Student: What surface of the target, a DUF2442 domain-containing protein, does this minibinder cover?

Tutor: It covers two helical stretches, a short strand and the adjoining loops. The structures and binding outcomes we discuss are all computed predictions, not measurements.

Student: The target sequence is: MKLQSFQNTGFRFSLLFADGKNIMTDLQPLIGAHISEEDLASVRIDPDWGCLEFRDGAVDIEPATLYRYAANHRANHYDSQAA

The starting binder is: GIEYEFGELSLYEIAKEIKKEAKEAGVYIFAVNPKEEKKEVIFSIDVENNEEAMEKVFRFLEKIQKKLGSNFKVKVKAKIYEDYSIIDVFLKKQ

The predicted pose of the binder on its target:
Amino acid sequence: MKLQSFQNTGFRFSLLFADGKNIMTDLQPLIGAHISEEDLASVRIDPDWGCLEFRDGAVDIEPATLYRYAANHRANHYDSQAA
Amino acid sequence: GIEYEFGELSLYEIAKEIKKEAKEAGVYIFAVNPKEEKKEVIFSIDVENNEEAMEKVFRFLEKIQKKLGSNFKVKVKAKIYEDYSIIDVFLKKQ
């Protein structure tokens, strides 16, 4: 399962996976100990593996882990309450 | 065994060795971040909530702790979910 694309506002990410699923999740619980909000500008997808990378690989989340985390921590609940 | 291998390495080199040790142990680390200004290395583990997977993680952490020796203070924070856990490990150089 590869990460195809993403969009983010701070630690809140919308993740599009190669299977067509688009999952919204808050990545702060997963990566907030590793990077600051300023470091988020470094985010990119590794074209070879589809890993979500920050700070040139200091954080390097494999797609399977990202998918599993995102599927279990959907921001839909958070967005629903805000609406 | 050799109690000081990690103690003389840079934080960057320690982070590389942690990734190598985790791969050999079958422990999945999704983030390793050497923070030179804070004199610490932070890494995070994604582990299934079953006995076999958790035992691998405990053995790995014991090995890392022994290799660090007295040069580092080790702090562990676990977030336990229904089917898996996220374990954050903070290694602060003394």

What does F30E do, in the binder's first strand?

Tutor: It is expected to reduce affinity. F30 rests against target L30 and I61, while its backbone pairs with target D60. Glutamate yields no reliable pose, probably because it puts a charge on a hydrophobic patch.

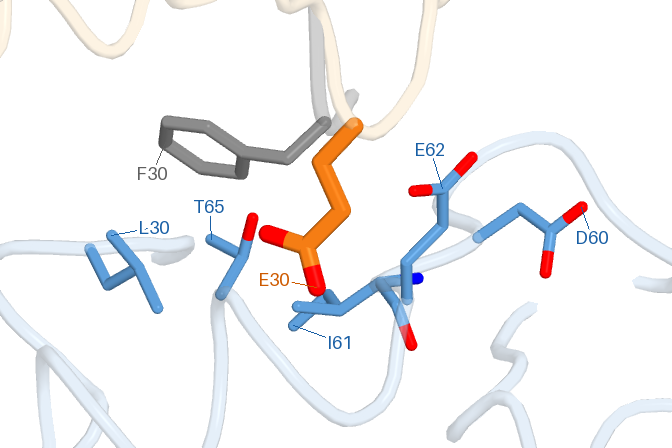
F30E is overlaid on the earlier pose near target L30, D60 and I61, with the old side chain gray, the new one orange and target residues blue. In every panel, a dashed line is a polar contact in that particular model; the description keeps to bonds found in a majority of the models.

Student: And N33S, along the same strand?

Tutor: This substitution is expected to enhance affinity, and it enters the parent sequence, the best design so far. Asparagine lies against target H34 and hydrogen-bonds to target R55. Serine gives up R55 but both touches and hydrogen-bonds to H34, which may suit its shorter reach.

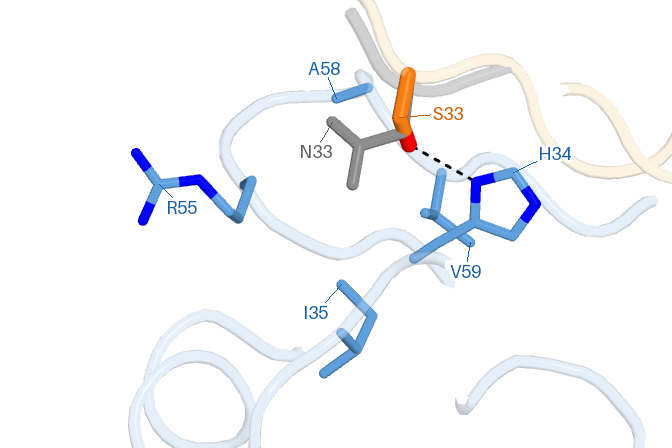
N33S is shown with target H34 and R55.

Student: What about S33Y?

Tutor: Expect a large reduction in affinity. Serine's bond to target H34 gives way to an uncertain pose, suggesting too little room for a ring.

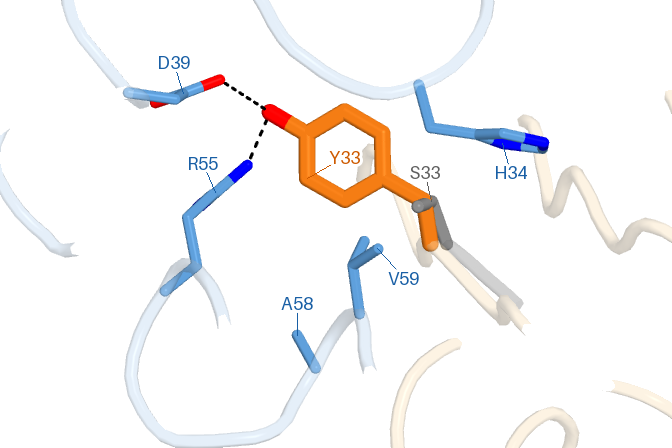
S33Y is shown with target H34, D39 and R55.

Student: How does F30K fare?

Tutor: It is expected to reduce affinity sharply. The ring's contacts with target L30, I61 and T65 have no dependable replacement, since the binder cannot be placed with confidence. Neither charge seems welcome here.

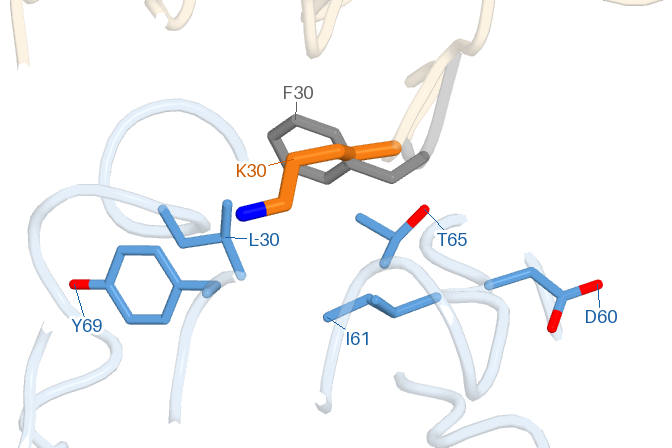
F30K is overlaid on the earlier pose near target L30, I61 and T65.

Student: And Y28L, in the preceding loop?

Tutor: Affinity is expected to rise greatly, so the parent sequence takes L28. Tyrosine touches target E62 and T65 in the starting design but has no stable contact in the parent, and leucine only grazes them. Elsewhere, binder F30 gains a backbone hydrogen bond to target E62, and binder K79 settles against target P29. The smaller residue may help its neighbors seat.

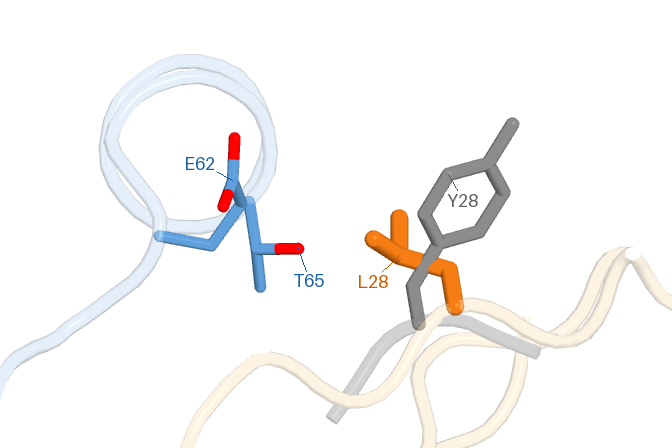
Y28L is shown with target E62 and T65.

Student: What happens with F30H?

Tutor: A steep drop in affinity is expected. Histidine keeps the contacts with target L30 and T65 and the backbone bond to E62, and binder L28 even moves against E62. The contacts don't explain the drop, though a smaller, more polar ring may cover the patch poorly.

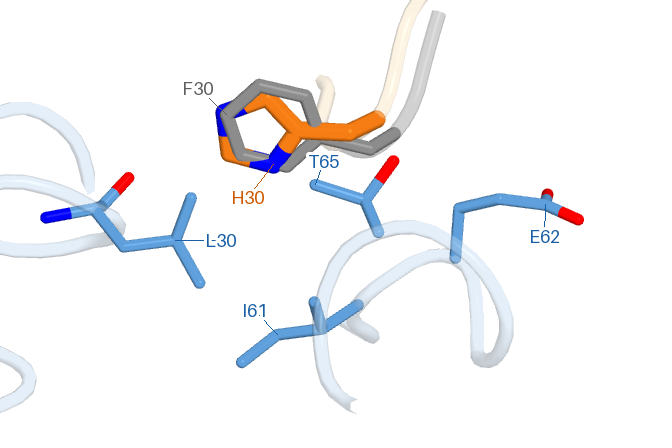
F30H is shown with target L30, I61, E62 and T65.

Student: What of S33W+P34S?

Tutor: Together they are expected to reduce affinity greatly. Binder S33 bonds to target H34 and binder P34 brushes target R55, whereas the candidate has no trustworthy pose. Crowding by tryptophan would match the tyrosine result, but the two effects cannot be separated.

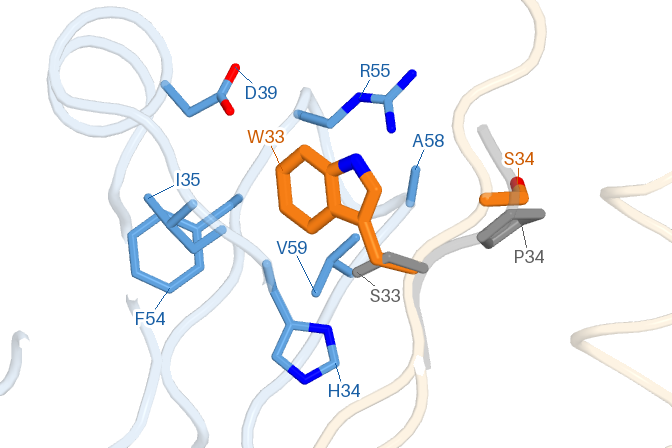
S33W+P34S is shown with target H34, R55 and A58.

Student: And I42Y, in the second strand?

Tutor: This candidate is expected to have much lower affinity. Isoleucine fits against target A33 and H34, while tyrosine leaves the placement unresolved. It is probably too bulky.

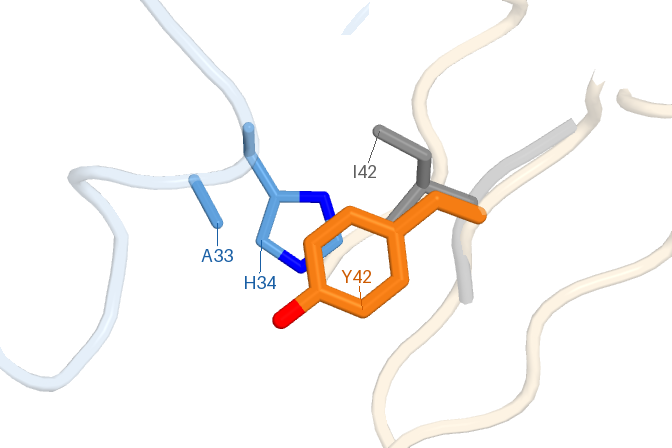
I42Y is shown with target A33 and H34.

Student: What does the loop substitution Y81T do?

Tutor: It is expected to reduce affinity. Tyrosine leans on target H73, which threonine hardly reaches, so lost ring contact is a plausible cause.

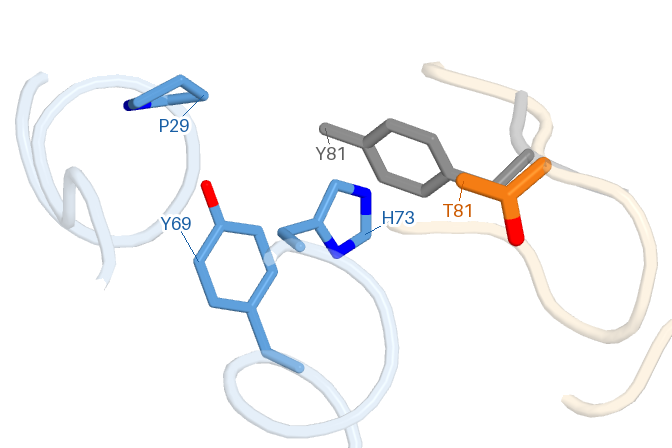
Y81T is shown with target P29, Y69 and H73.

Student: How about F30Y?

Tutor: Affinity is expected to stay about the same, and the parent keeps F30. Tyrosine preserves the contacts with target L30, T65 and E62 and adds a hydrogen bond to L30's backbone, with no clear benefit. The shared six-membered ring seems to be what matters.

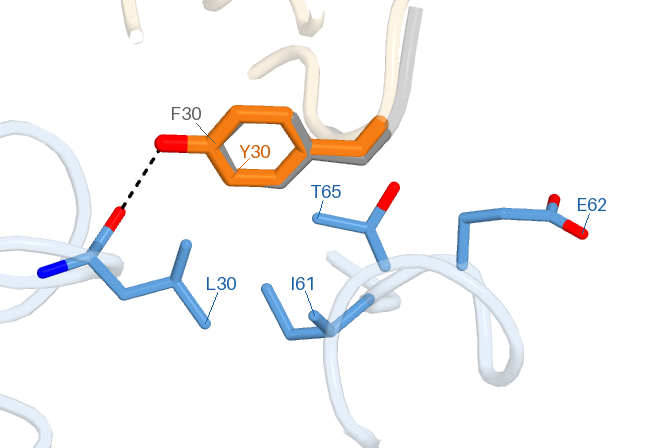
F30Y is shown with target L30, E62 and T65.

Student: And F30L+K35D?

Tutor: The pair is expected to reduce affinity severely. Binder F30 covers target L30 and T65, and binder K35 hydrogen-bonds to the backbone of target H34. The candidate gives no credible pose. It removes both a ring and a hydrogen-bond donor, and either loss could be responsible.

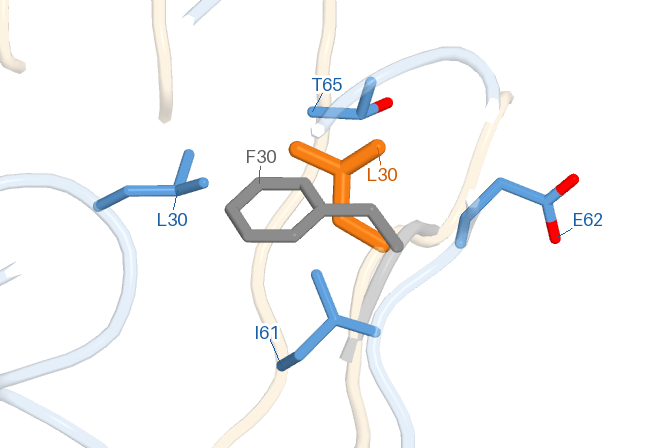
F30L is overlaid on the earlier pose near target L30, E62 and T65.

Student: What about Y81I?

Tutor: Much weaker affinity is expected. Isoleucine still touches target H73 and adds target Y69, so the contacts alone don't account for it. Taken with threonine, it suggests a preference for a flat ring over a branched side chain.

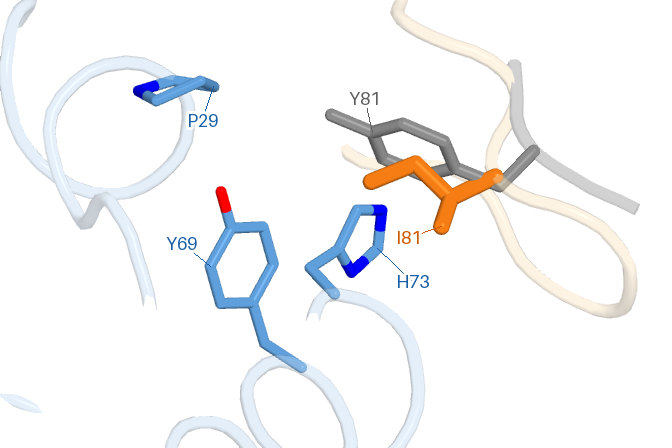
Y81I is shown with target Y69 and H73.

Student: And E48D, in the second strand?

Tutor: That is expected to enhance affinity, and D48 joins the parent sequence. Glutamate forms a salt bridge with target R68 in the starting design but only skims it in the parent. Aspartate restores the bridge, perhaps because its shorter chain holds the charge in place.

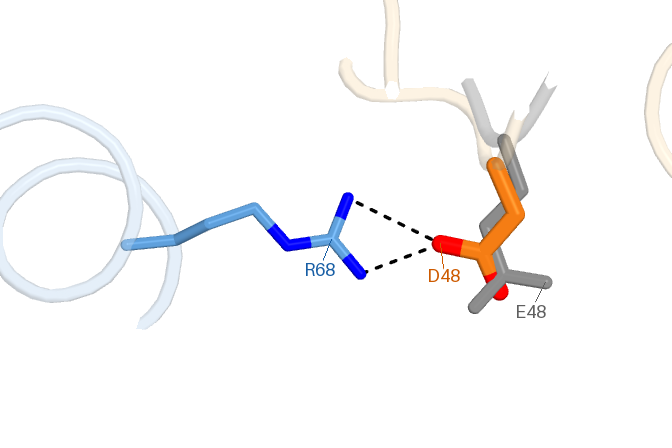
E48D is shown with target R68.

Student: What comes of P34V+I86V?

Tutor: Enhanced affinity is expected, and both pass into the parent sequence. Binder position 34 has no lasting target contact either way, while position 86, in the fourth strand, loosens its contact with target L30. Binder Y84 trades a hydrogen bond to target H73 for packing, and binder S44 stops packing against target H34. These shifts don't clearly explain the gain, and neither substitution can be credited alone.

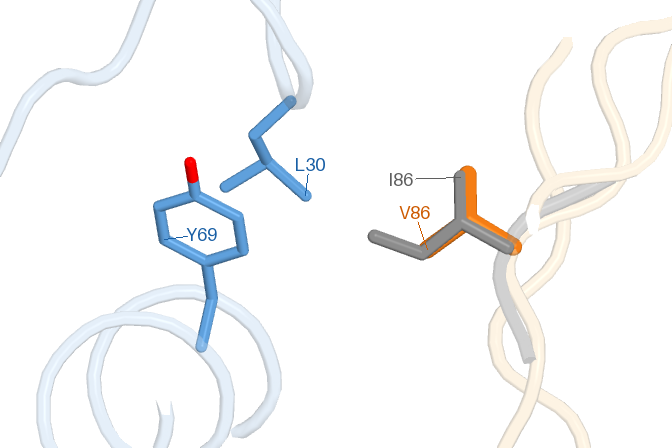
I86V is shown with target L30 and Y69.

Student: And D88L, in that fourth strand?

Tutor: It is expected to reduce affinity markedly. Leucine presses on target A33, which aspartate scarcely meets, and binder L28 gains contact with target E62. But binder I42, K79 and Y84 lose their packing on target A33, P29 and N72, respectively. The new contact may displace more useful ones.

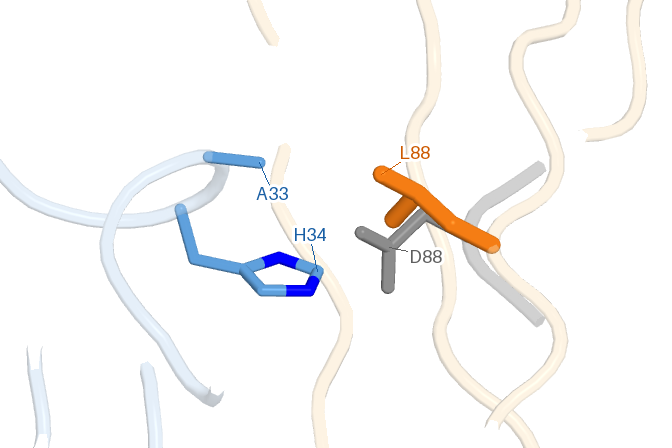
D88L is shown with target A33 and H34.

Student: What does I29N do, in the loop beside L28?

Tutor: The expected result is a large loss of affinity. Isoleucine makes no consistent target contact, while asparagine lightly touches target T65, R68, Y69 and N72 in a shifted pose. Binder D46 reaches target Y69 and H73, but binder F30 loses L30, T65 and its backbone bond to E62. Isoleucine may support the binder's own shape.

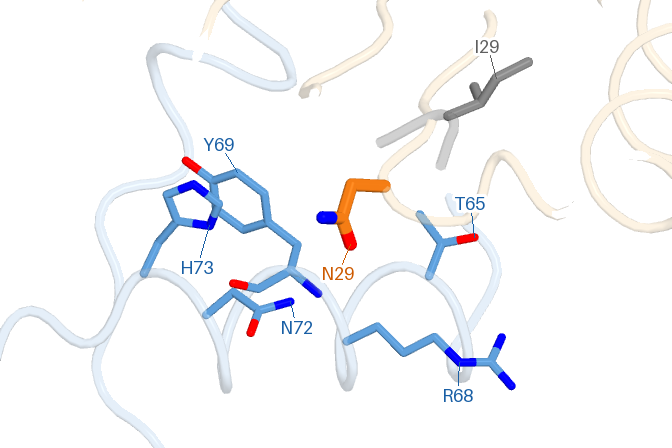
I29N is shown with the old binder overlaid on the new pose, near target T65, R68, Y69 and N72.

Student: And V32A, in the first strand?

Tutor: Little change in affinity is expected, so V32 stays. Both residues make only glancing contact with target H34, A58 and V59, suggesting this side chain contributes little.

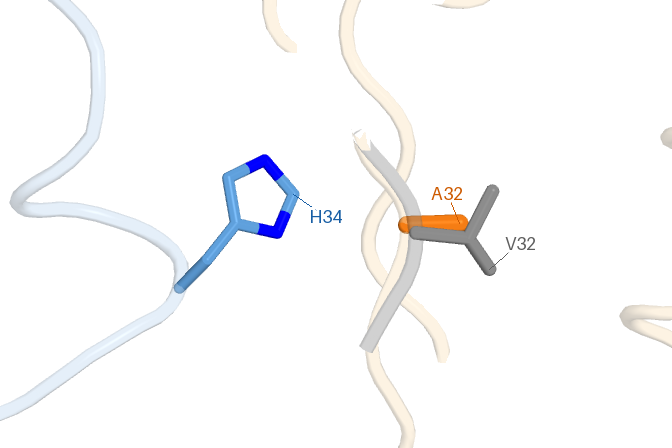
V32A is shown with target H34.

Student: Which design comes out best overall?

Tutor: The one carrying Y28L+N33S+P34V+E48D+I86V, which has a confidently modelled interface and is expected to have far higher affinity than the start.

Its sequence is: GIEYEFGELSLYEIAKEIKKEAKEAGVLIFAVSVKEEKKEVIFSIDVDNNEEAMEKVFRFLEKIQKKLGSNFKVKVKAKIYEDYSVIDVFLKKQ

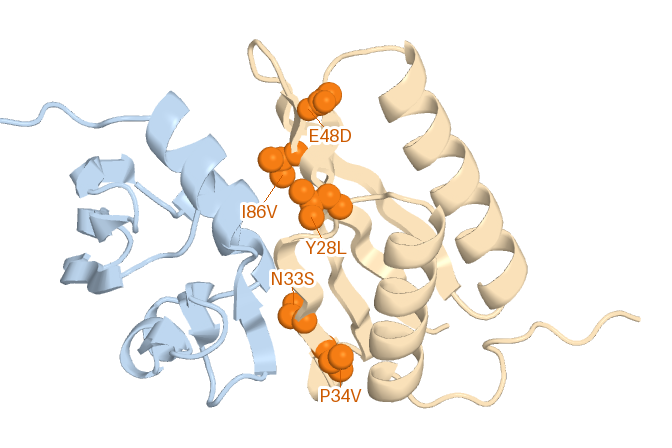
The final complex is shown with the target pale blue, the binder pale orange and the substituted side chains as orange spheres.

Student: So what does this target want from a binder?

Tutor: The predictions favor phenylalanine or tyrosine at binder position 30, covering target L30 and T65, with its backbone bonded to E62. Beside it, they favor leucine at 28 and isoleucine at 29, though neither touches the target much.

Around target A33 and H34, they favor a small hydrogen-bonding serine at binder 33 and a compact isoleucine at 42, with binder A31, K35, S44 and F90 adding contacts. Target R68 pairs with acidic side chains, binder D46 and D48. Target H73 meets the rings of binder Y81 and Y84, and target P29 meets binder K79.

They disfavor charges or histidine at binder 30, bulky rings at 33 and 42, threonine or isoleucine at 81, asparagine at 29 and leucine at 88. An added contact is no guarantee of higher predicted affinity, especially when established ones are lost.